# Mutating a nanobody against a Sphingomonas cupin domain

The nanobody covers an arginine-rich surface of a cupin domain-containing protein from Sphingomonas, made up of loops and a short helical stretch near the C-terminal end of the sequence shown. Structures and effects on binding are all computed judgments from a model of the interface, and none is measured.

Target sequence: MKKALLLGITTLLISSAAPAQMNADQLEWGPPPAGLPDGALFAVLAGNPEQPGPFVIRLRFPPGYKILPHRHSGDEQITVLSGEVSLGRGRSYSERKATKLTRGGFSPEPPNTDHYAFTKEGVEIQIAGQGPFTIAYVRARDDPRRKR

Starting nanobody: EVQLVESGGGLVQPGGSLRLSCAASGRTSSLKQMAWFRQAPGQEREFVAGIKLKSGSTLYADSVRGRFTNSRDNSKNTLYLQMNSLRAEDTAVYYCAAMEFDAVEISTDLDDFDYWGQGTLVTVSS

Backbone model:
């Protein structure tokens, strides 16, 4: 007997306005949320990364971009759209231990898992995840929000 | 915006004990970590003990582990350093420090701390 589930399903049939469909040239690129080093570009495809709930975003990292060990409160599913990014896991930055991903490459990042990233030549990635998009660095000195 | 005031320093014999206090005031709800540092004459300021305010997790310098204990008042506005089995090399000015940024690890780097007290002198001498 699943009467409560049927009532929930009925509520799902009355959704808000449909999410926009778009081509890449319609994306609005701007600075990312605080907590990523300067130079990245950020676009929102779906949802709101600052709020609870699912989101989809894109990030562009310029050549030489690095993100030191950090974690997120929600999961991330990372897909490489162009270029390359190397992803490592753990509390210590090590380029030797990172895995290089190229176009079509994929990495799941579970919640609260320490990881880091770098690109030598630049990359565009897409991230699907669960908000809020938070960033906590393993070491305080690595946090770009700190003014030095 | 945050003020830290240390107290409890003084003269003590080797093997003795002291308890230092650091009273925090102002926007203390923004603080994420607090620590004790010390500076002996002619030396650089060094980390002694740190604590994450939300979890209560602590970290101690090797030279004081087992002898010093960091703790805080249930009100969360006062940090204590219980110093036991004191030695002559513990003689220093002790500073309380506080940090607003969230981090996974307890920081031991002077440059990570946003607020500092003026210090309290501890002298261990026979």
């Amino acid at each position: 007997m699943k009467k409560a589930l049927l009532l929930g399903i009925t509520t799902l049939l009355i959704s808000s306005a449909a999410p926009a469909q778009m081509n890449a040239d319609q994306l609005e690129w701007g600075p990312p949320p605080a907590g990523l080093p300067d130079g990245a570009l950020f676009a929102v495809l779906a949802g709101n990364p600052e709020q609870p709930g699912p989101f989809v975003i894109r990030l562009r990292f310029p050549p030489g971009y690095k993100i030191l060990p950090h974690r997120h409160s929600g999961d991330e599913q990372i897909t490489v759209l162009s270029g390359e990014v190397s992803l490592g896991r753990g509390r210590s930055y090590s380029e030797r231990k990172a895995t290089k991903l190229t176009r079509g490459g994929f990495s799941p990042e579970p919640p609260n898992t320490d990881h880091y990233a770098f690109t030598k030549e630049g990359v565009e990635i897409q991230i699907a995840g669960q908000g809020p998009f938070t960033i906590a660095y393993v070491r305080a000195r690595d946090d770009p929000r700190r003014k030095r | 915006e945050v003020q830290l005031v240390e107290s409890g320093g003084g003269l003590v014999q080797p093997g003795g004990s002291l308890r230092l206090s650091c009273a925090a005031s102002g926007r203390t709800s923004s603080l994420k970590q607090m620590a004790w540092f010390r500076q002996a004459p002619g030396q650089e300021r060094e980390f002694v003990a740190g604590i994450k305010l939300k979890s209560g997790s602590t970290l101690y310098a090797d030279s004081v582990r087992g002898r010093f204990t960091n703790s805080r008042d249930n009100s969360k506005n006062t940090l204590y350093l219980q110093m036991n089995s004191l030695r002559a090399e513990d003689t220093a000015v002790y500073y309380c420090a506080a940090m607003e940024f969230d981090a996974v690890e307890i920081s031991t780097d002077l440059d990570d701390f946003d607020y500092w007290g003026q210090g309290t002198l501890v002298t261990v001498s026979s």

Numbering runs sequentially along each chain rather than following an antibody scheme. The binder's CDR3 loop lies along target residues Tyr137 to Ala140 and also reaches the target's Arg71, Arg91, Arg145 and Arg146. Every mutation falls in this loop. Each variant is compared with the parent sequence, meaning the best design up to that point.

## 1. Asp114 to Glu

The binder's Asp114 only grazes target Arg146. Changing it to Glu leaves computed binding about the same, and the parent sequence stays. Glu114 keeps the negative charge and reaches farther, but finds no steady partner, which suggests that the position is peripheral.

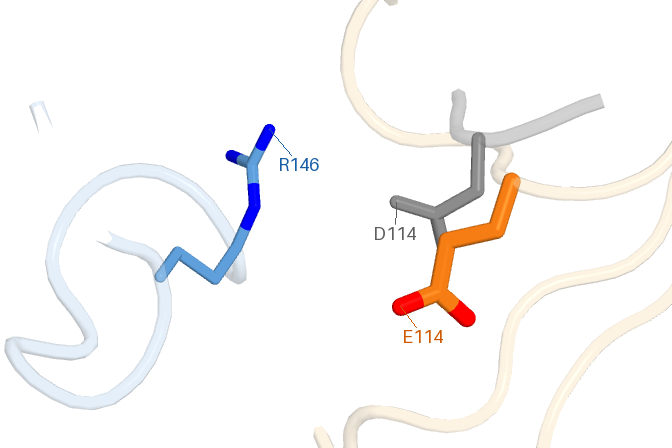
Asp114 to Glu beside target Arg146, with the old side chain in gray, the new one in orange and the target in blue. In every panel, a dashed line is a polar contact in that particular model; some don't hold up in repeat predictions, and the text doesn't count them.

## 2. Asp111 to Asn

Binder Asp111, which has a backbone hydrogen bond with target Arg146, becomes neutral Asn. The variant is expected to bind much as the parent sequence does and is not kept. Asn111 merely brushes Arg146, while binder Ala103 and Glu105 gain contact with target Arg139. The hydrogen bond seems either minor or easily offset.

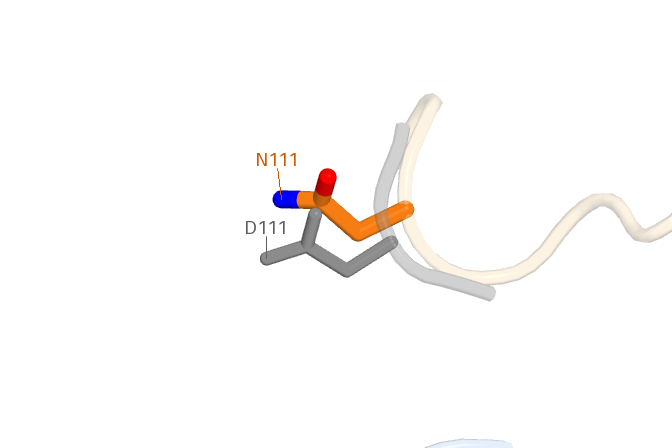
A close-up of Asp111 to Asn on the binder.

## 3. Ala103 to Met

Binder Ala103 rests against target Ala140. Replacing it with Met is predicted to weaken binding sharply, and the mutation is dropped. The model no longer places the nanobody with confidence. A likely reason is that the loop runs too close to the target here to admit a long side chain.

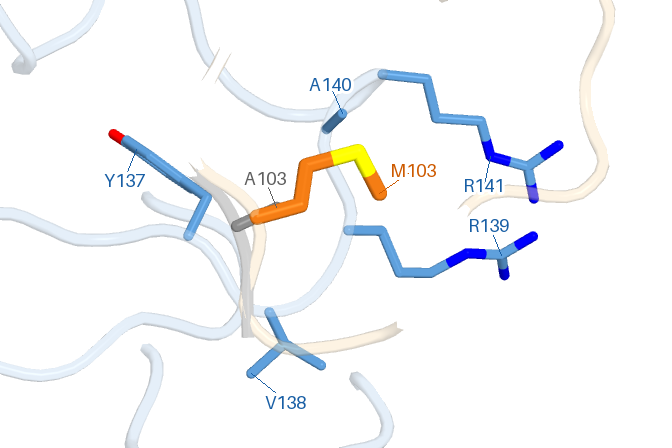
Ala103 to Met, overlaid on the parent pose, with target Tyr137 through Arg141.

## 4. Glu105 to Tyr

Binder Glu105 forms a salt bridge with target Arg91, lies against target Val138 and shares a main-chain hydrogen bond with that valine. With Tyr in its place, computed binding goes down steeply, so Glu stays. No reliable binding arrangement emerges. Tyr probably fails because a bulky, neutral ring cannot replace a carboxylate paired with arginine.

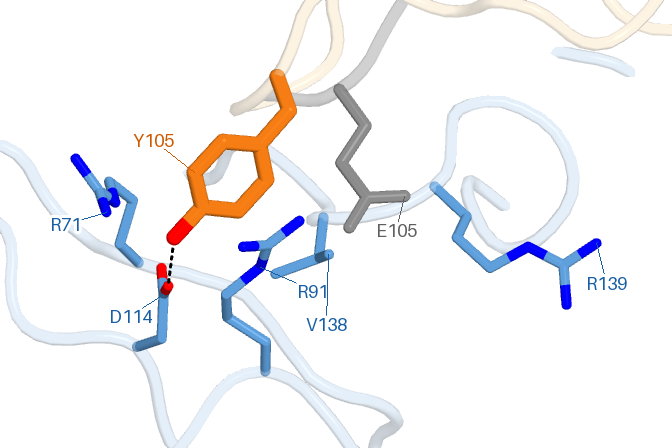
Glu105 to Tyr among target Arg71, Arg91, Asp114, Val138 and Arg139.

## 5. Asp111 to His

This variant puts His in place of binder Asp111, the residue with a backbone hydrogen bond to target Arg146. Predicted binding is essentially unchanged, and the parent sequence stands. His111 makes only glancing contact with target Arg146 and Arg148. Binder Asp114 gains a salt bridge to Arg148, while binder Asp112 leaves target Ala140, shifts that may roughly cancel.

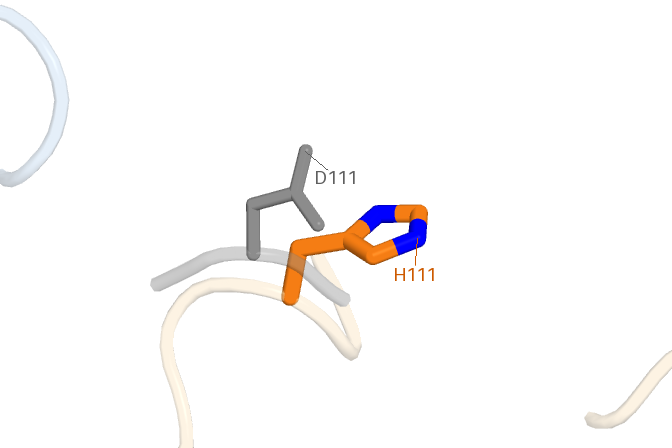
The binder around Asp111 to His.

## 6. Phe113 to Glu

Binder Phe113, at the fringe of target Arg146, is changed to Glu. The mutation has no clear effect on computed binding and is not carried forward. Glu113 is just as marginal a neighbor of Arg146. An added negative charge apparently brings little unless it is positioned to pair with an arginine.

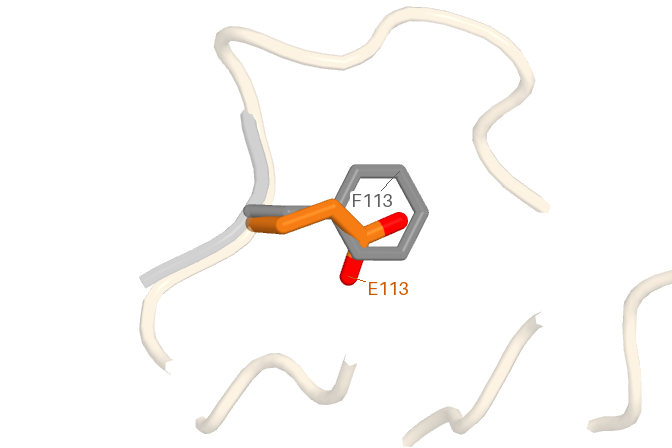
A close view of Phe113 to Glu on the binder.

## 7. Ala103 to Gly

Mutating binder Ala103 to Gly removes the methyl group of a residue that sits against target Ala140. The variant is expected to be neither a stronger nor a weaker binder, so Ala remains. Gly103 only skims target Tyr137, Val138 and Ala140. Binder Asp109 now contacts target Arg141, and binder Asp112 leaves Ala140 and forms a salt bridge with Arg141. Together with the Met variant, this suggests that small size matters more at position 103 than the methyl contact does.

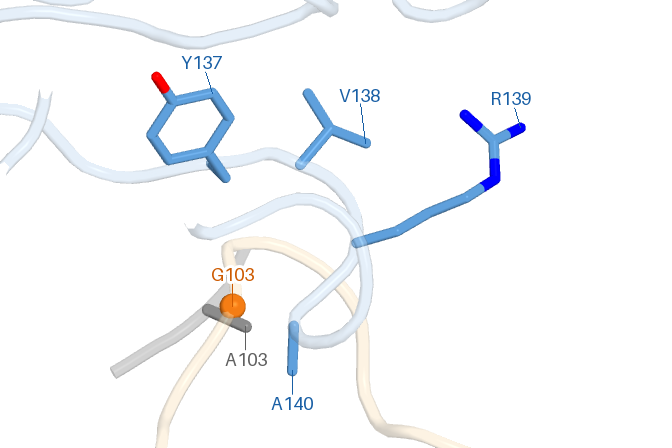
Ala103 to Gly alongside target Tyr137 through Ala140.

## 8. Asp112 to Asn

Binder Asp112 touches target Ala140 and Arg146, holding the arginine through both a salt bridge and a backbone hydrogen bond. Its mutation to Asn is predicted to weaken binding greatly and is discarded. The modelled complex becomes too uncertain for contacts to be read. One possible reason is that Asn gives up the charge pair while remaining polar, offering nothing in exchange.

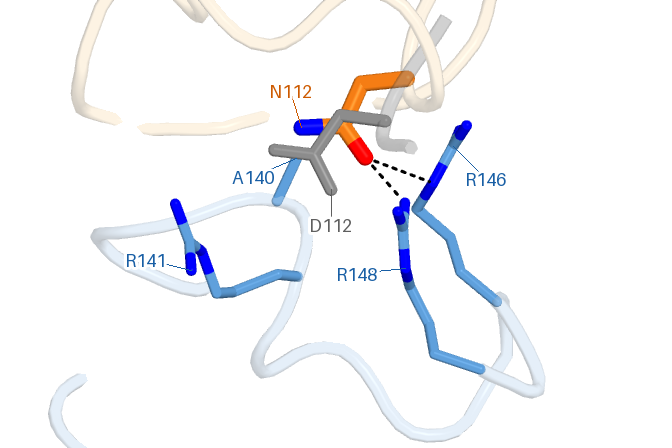
Asp112 to Asn with target Ala140, Arg141, Arg146 and Arg148.

## 9. Asp102 to His

Binder Asp102, in faint contact with target Ala136 and Asp143, becomes His. Computed binding holds level, and the parent sequence is retained. His102 has the same faint contacts, and binder Asp114 picks up a salt bridge to target Arg146. Removing a negative charge near target Asp143 brings no evident benefit, perhaps because the two residues hardly meet.

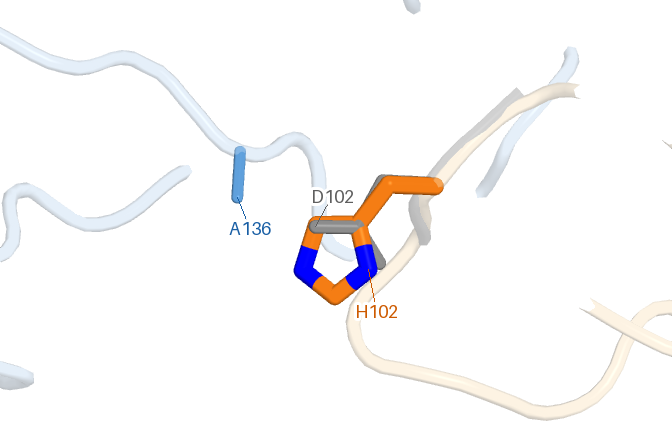
Asp102 to His next to target Ala136.

## 10. Asp111 to Gln

Binder Asp111, with its backbone hydrogen bond to target Arg146, is replaced by Gln. Binding is predicted to stay about where it was, and the variant is set aside. Gln111 preserves the hydrogen bond. Binder Asp112 loses its contact with target Ala140 and its salt bridge to Arg146, but binder Asp114 pairs with that arginine instead, and binder Ala103 meets target Arg139. Since Asn, His and Gln are all tolerated, the charge at position 111 appears dispensable.

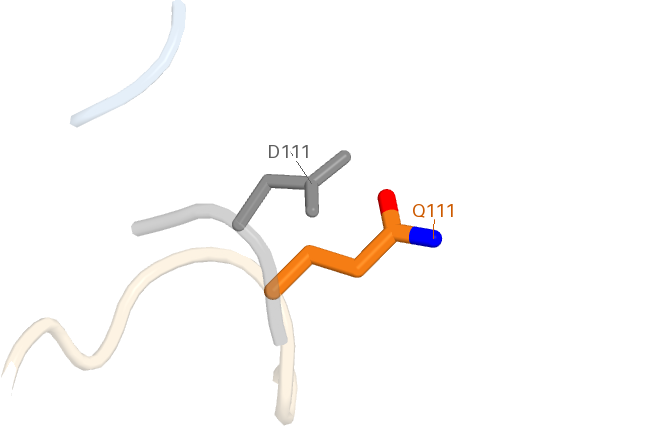
The site of Asp111 to Gln on the binder.

## 11. Asp112 to Pro

Pro replaces binder Asp112, which lies against target Ala140 and is tied to target Arg146 by a salt bridge and a backbone hydrogen bond. The variant is expected to be a weaker binder and is not adopted. Its position on the target is uncertain. Pro removes the charge and also restricts the backbone, which may keep the loop from settling in a way that compensates.

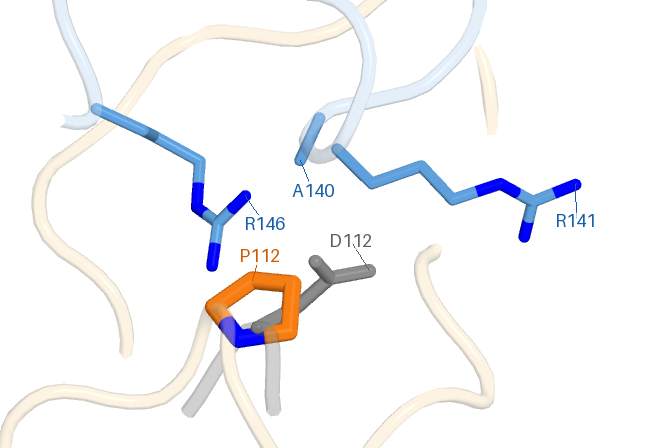
Pro in place of Asp112, with target Ala140, Arg141 and Arg146.

## 12. Phe101 to Leu

Binder Phe101 leans on target Arg145 and Arg146. On its mutation to Leu, computed binding goes up, and this variant becomes the parent sequence. Leu101 keeps those neighbors and adds target Ala140 and Asp143, although binder Asp111 and Asp112 lose their backbone hydrogen bonds to Arg146. The smaller, branched side chain probably nestles among these residues better than a flat ring, and that fit seems to outweigh the lost bonds.

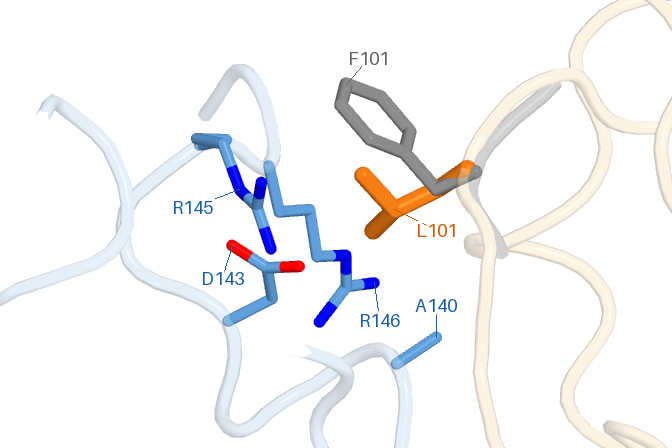
Phe101 to Leu with target Ala140, Asp143, Arg145 and Arg146.

## 13. Asp114 to Glu

In the Leu101 parent sequence, binder Asp114 has no lasting contact with the target. Lengthening it to Glu makes no appreciable difference to predicted binding, so Asp is kept. Glu114 is equally unengaged, consistent with a position outside the core of the interface.

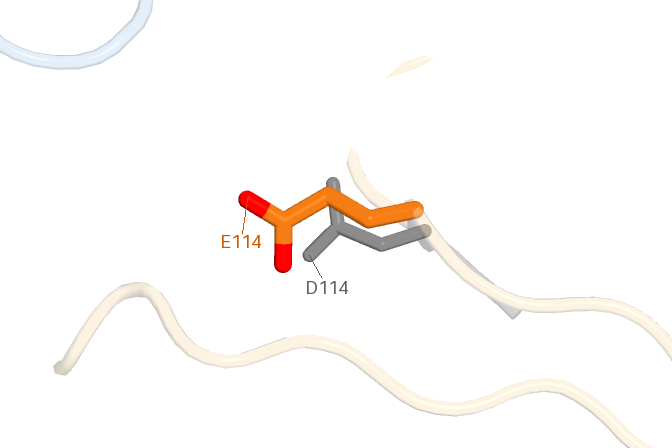
Asp114 to Glu in the binder carrying Leu101.

## 14. Leu101 to Trp

Binder Leu101, in contact with target Ala140, Asp143, Arg145 and Arg146, is enlarged to Trp. This is predicted to weaken binding, and Leu stays. Trp101 touches only the arginines, as Phe did, and the backbone hydrogen bond from binder Asp111 to Arg146 returns. Aromatic rings can lie against arginine, but here they seem too bulky to reach in toward Ala140 and Asp143.

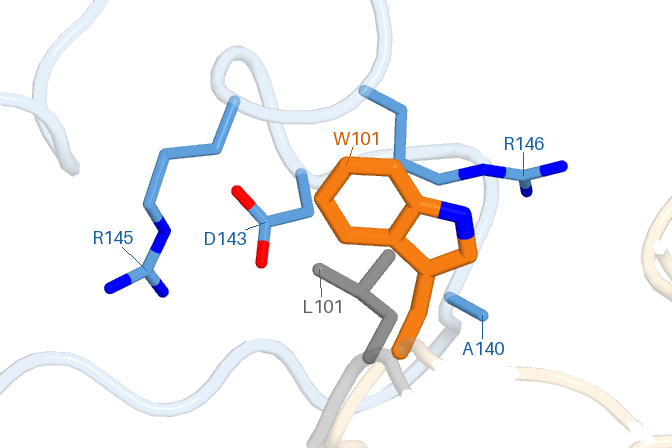
Leu101 to Trp among target Ala140, Asp143, Arg145 and Arg146.

## 15. Asp112 to Val

In the current parent sequence, binder Asp112 touches target Ala140 and forms a salt bridge with target Arg146. With Val at this position, the nanobody is expected to be a stronger binder, and it becomes the new parent sequence, carrying Leu101 and Val112. Val112 sits against target Ala140, Arg141 and Arg146, and binder Met99 regains contact with Ala140.

Val plausibly trades the salt bridge for nonpolar contact with the alanine and the hydrocarbon stems of the arginines. Polar Asn and rigid Pro may be unable to make that trade. Both were tried alongside Phe101, however, so the different background could also contribute.

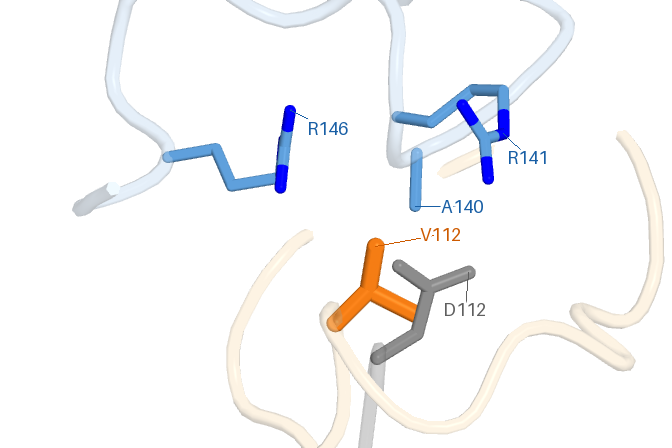
Asp112 to Val with target Ala140, Arg141 and Arg146.

## 16. Leu101 to Arg

Binder Leu101, now lying against target Ala140, Asp143 and Arg146, is changed to Arg. Computed binding goes down a long way, and the mutation is rejected. The model finds no convincing placement for the nanobody. Although Arg could in principle pair with Asp143, it likely suffers from losing the compact nonpolar fit and bringing positive charge near target Arg145 and Arg146.

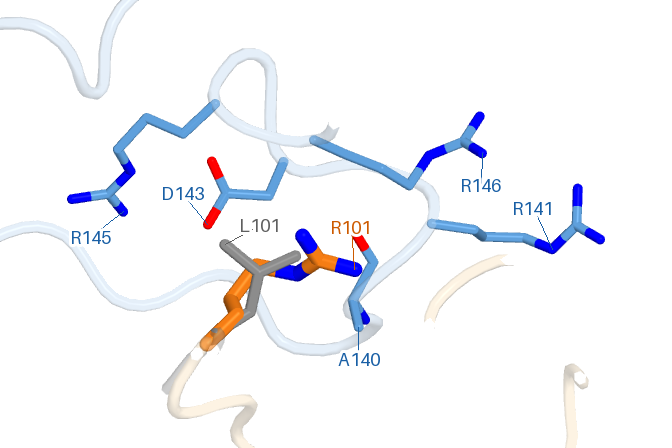
Leu101 to Arg, superimposed on the parent pose, with target Ala140, Arg141, Asp143, Arg145 and Arg146.

## 17. Glu105 to Lys

Binder Glu105 now forms salt bridges with target Arg91 and Arg139, while still touching target Val138 and hydrogen bonding to its main chain. The Lys variant is expected to be a far weaker binder, so the parent sequence is unchanged. No dependable complex is predicted. Reversing the charge presumably turns attraction into repulsion, and the similar result with neutral Tyr points to a need for the acid itself.

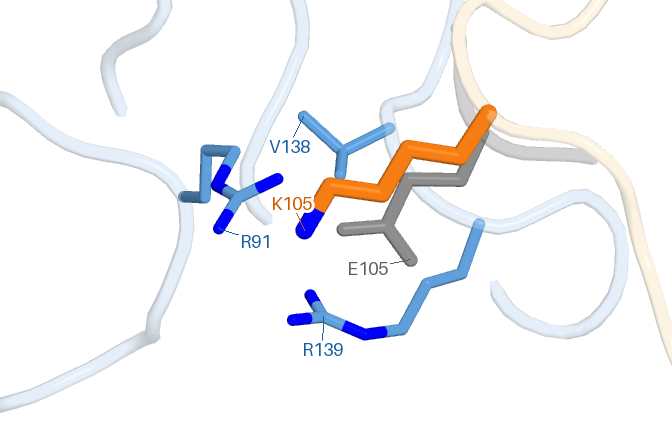
Glu105 to Lys, placed on the parent pose, with target Arg91, Val138 and Arg139.

## The resulting design and what the target favors

The best design combines Phe101 to Leu with Asp112 to Val. It is predicted to bind far more strongly than the starting nanobody, with moderate confidence in the modelled interface.

Final nanobody: EVQLVESGGGLVQPGGSLRLSCAASGRTSSLKQMAWFRQAPGQEREFVAGIKLKSGSTLYADSVRGRFTNSRDNSKNTLYLQMNSLRAEDTAVYYCAAMELDAVEISTDLDVFDYWGQGTLVTVSS

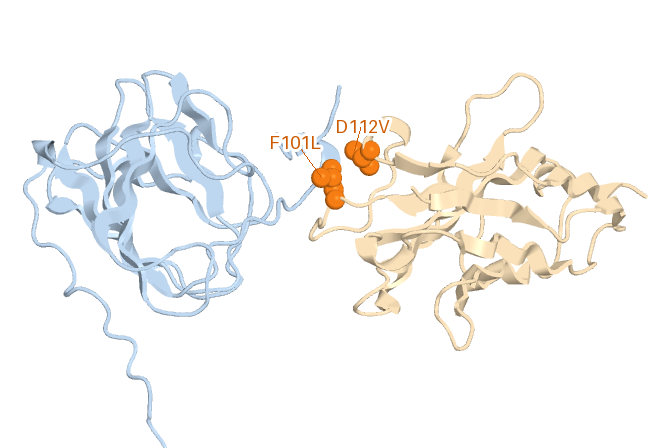
The whole final complex, with the target in pale blue, the binder in pale orange and the side chains of Leu101 and Val112 as orange spheres.

The predictions favor compact nonpolar side chains around target Ala140, which is covered by binder Met99, Leu101, Ala103 and Val112. Leu suits position 101, where it also meets target Asp143 and Arg146. Position 103 needs to stay small, as Ala or Gly. At position 112, Val against target Arg141 and Arg146 is preferred to a salt bridge, at least with Leu101 present.

They also favor an acid at binder position 105, where Glu pairs with target Arg91 and Arg139. Next to it, binder Val104 touches target Arg71 and hydrogen bonds to the main chain of target Tyr137 and Val138, while binder Asp109 pairs with target Arg141. Neither of these two binder residues is mutated, so their importance is untested. Binder positions 102, 111, 113 and 114 tolerate the substitutions tried, without predicted gain.

The computed results argue against aromatic bulk or positive charge at 101, a long side chain at 103, loss of the acid at 105, and Asn or Pro at 112. Despite its many arginines, this surface appears to reward negative charge only where it is well placed, and close nonpolar fit around Ala140.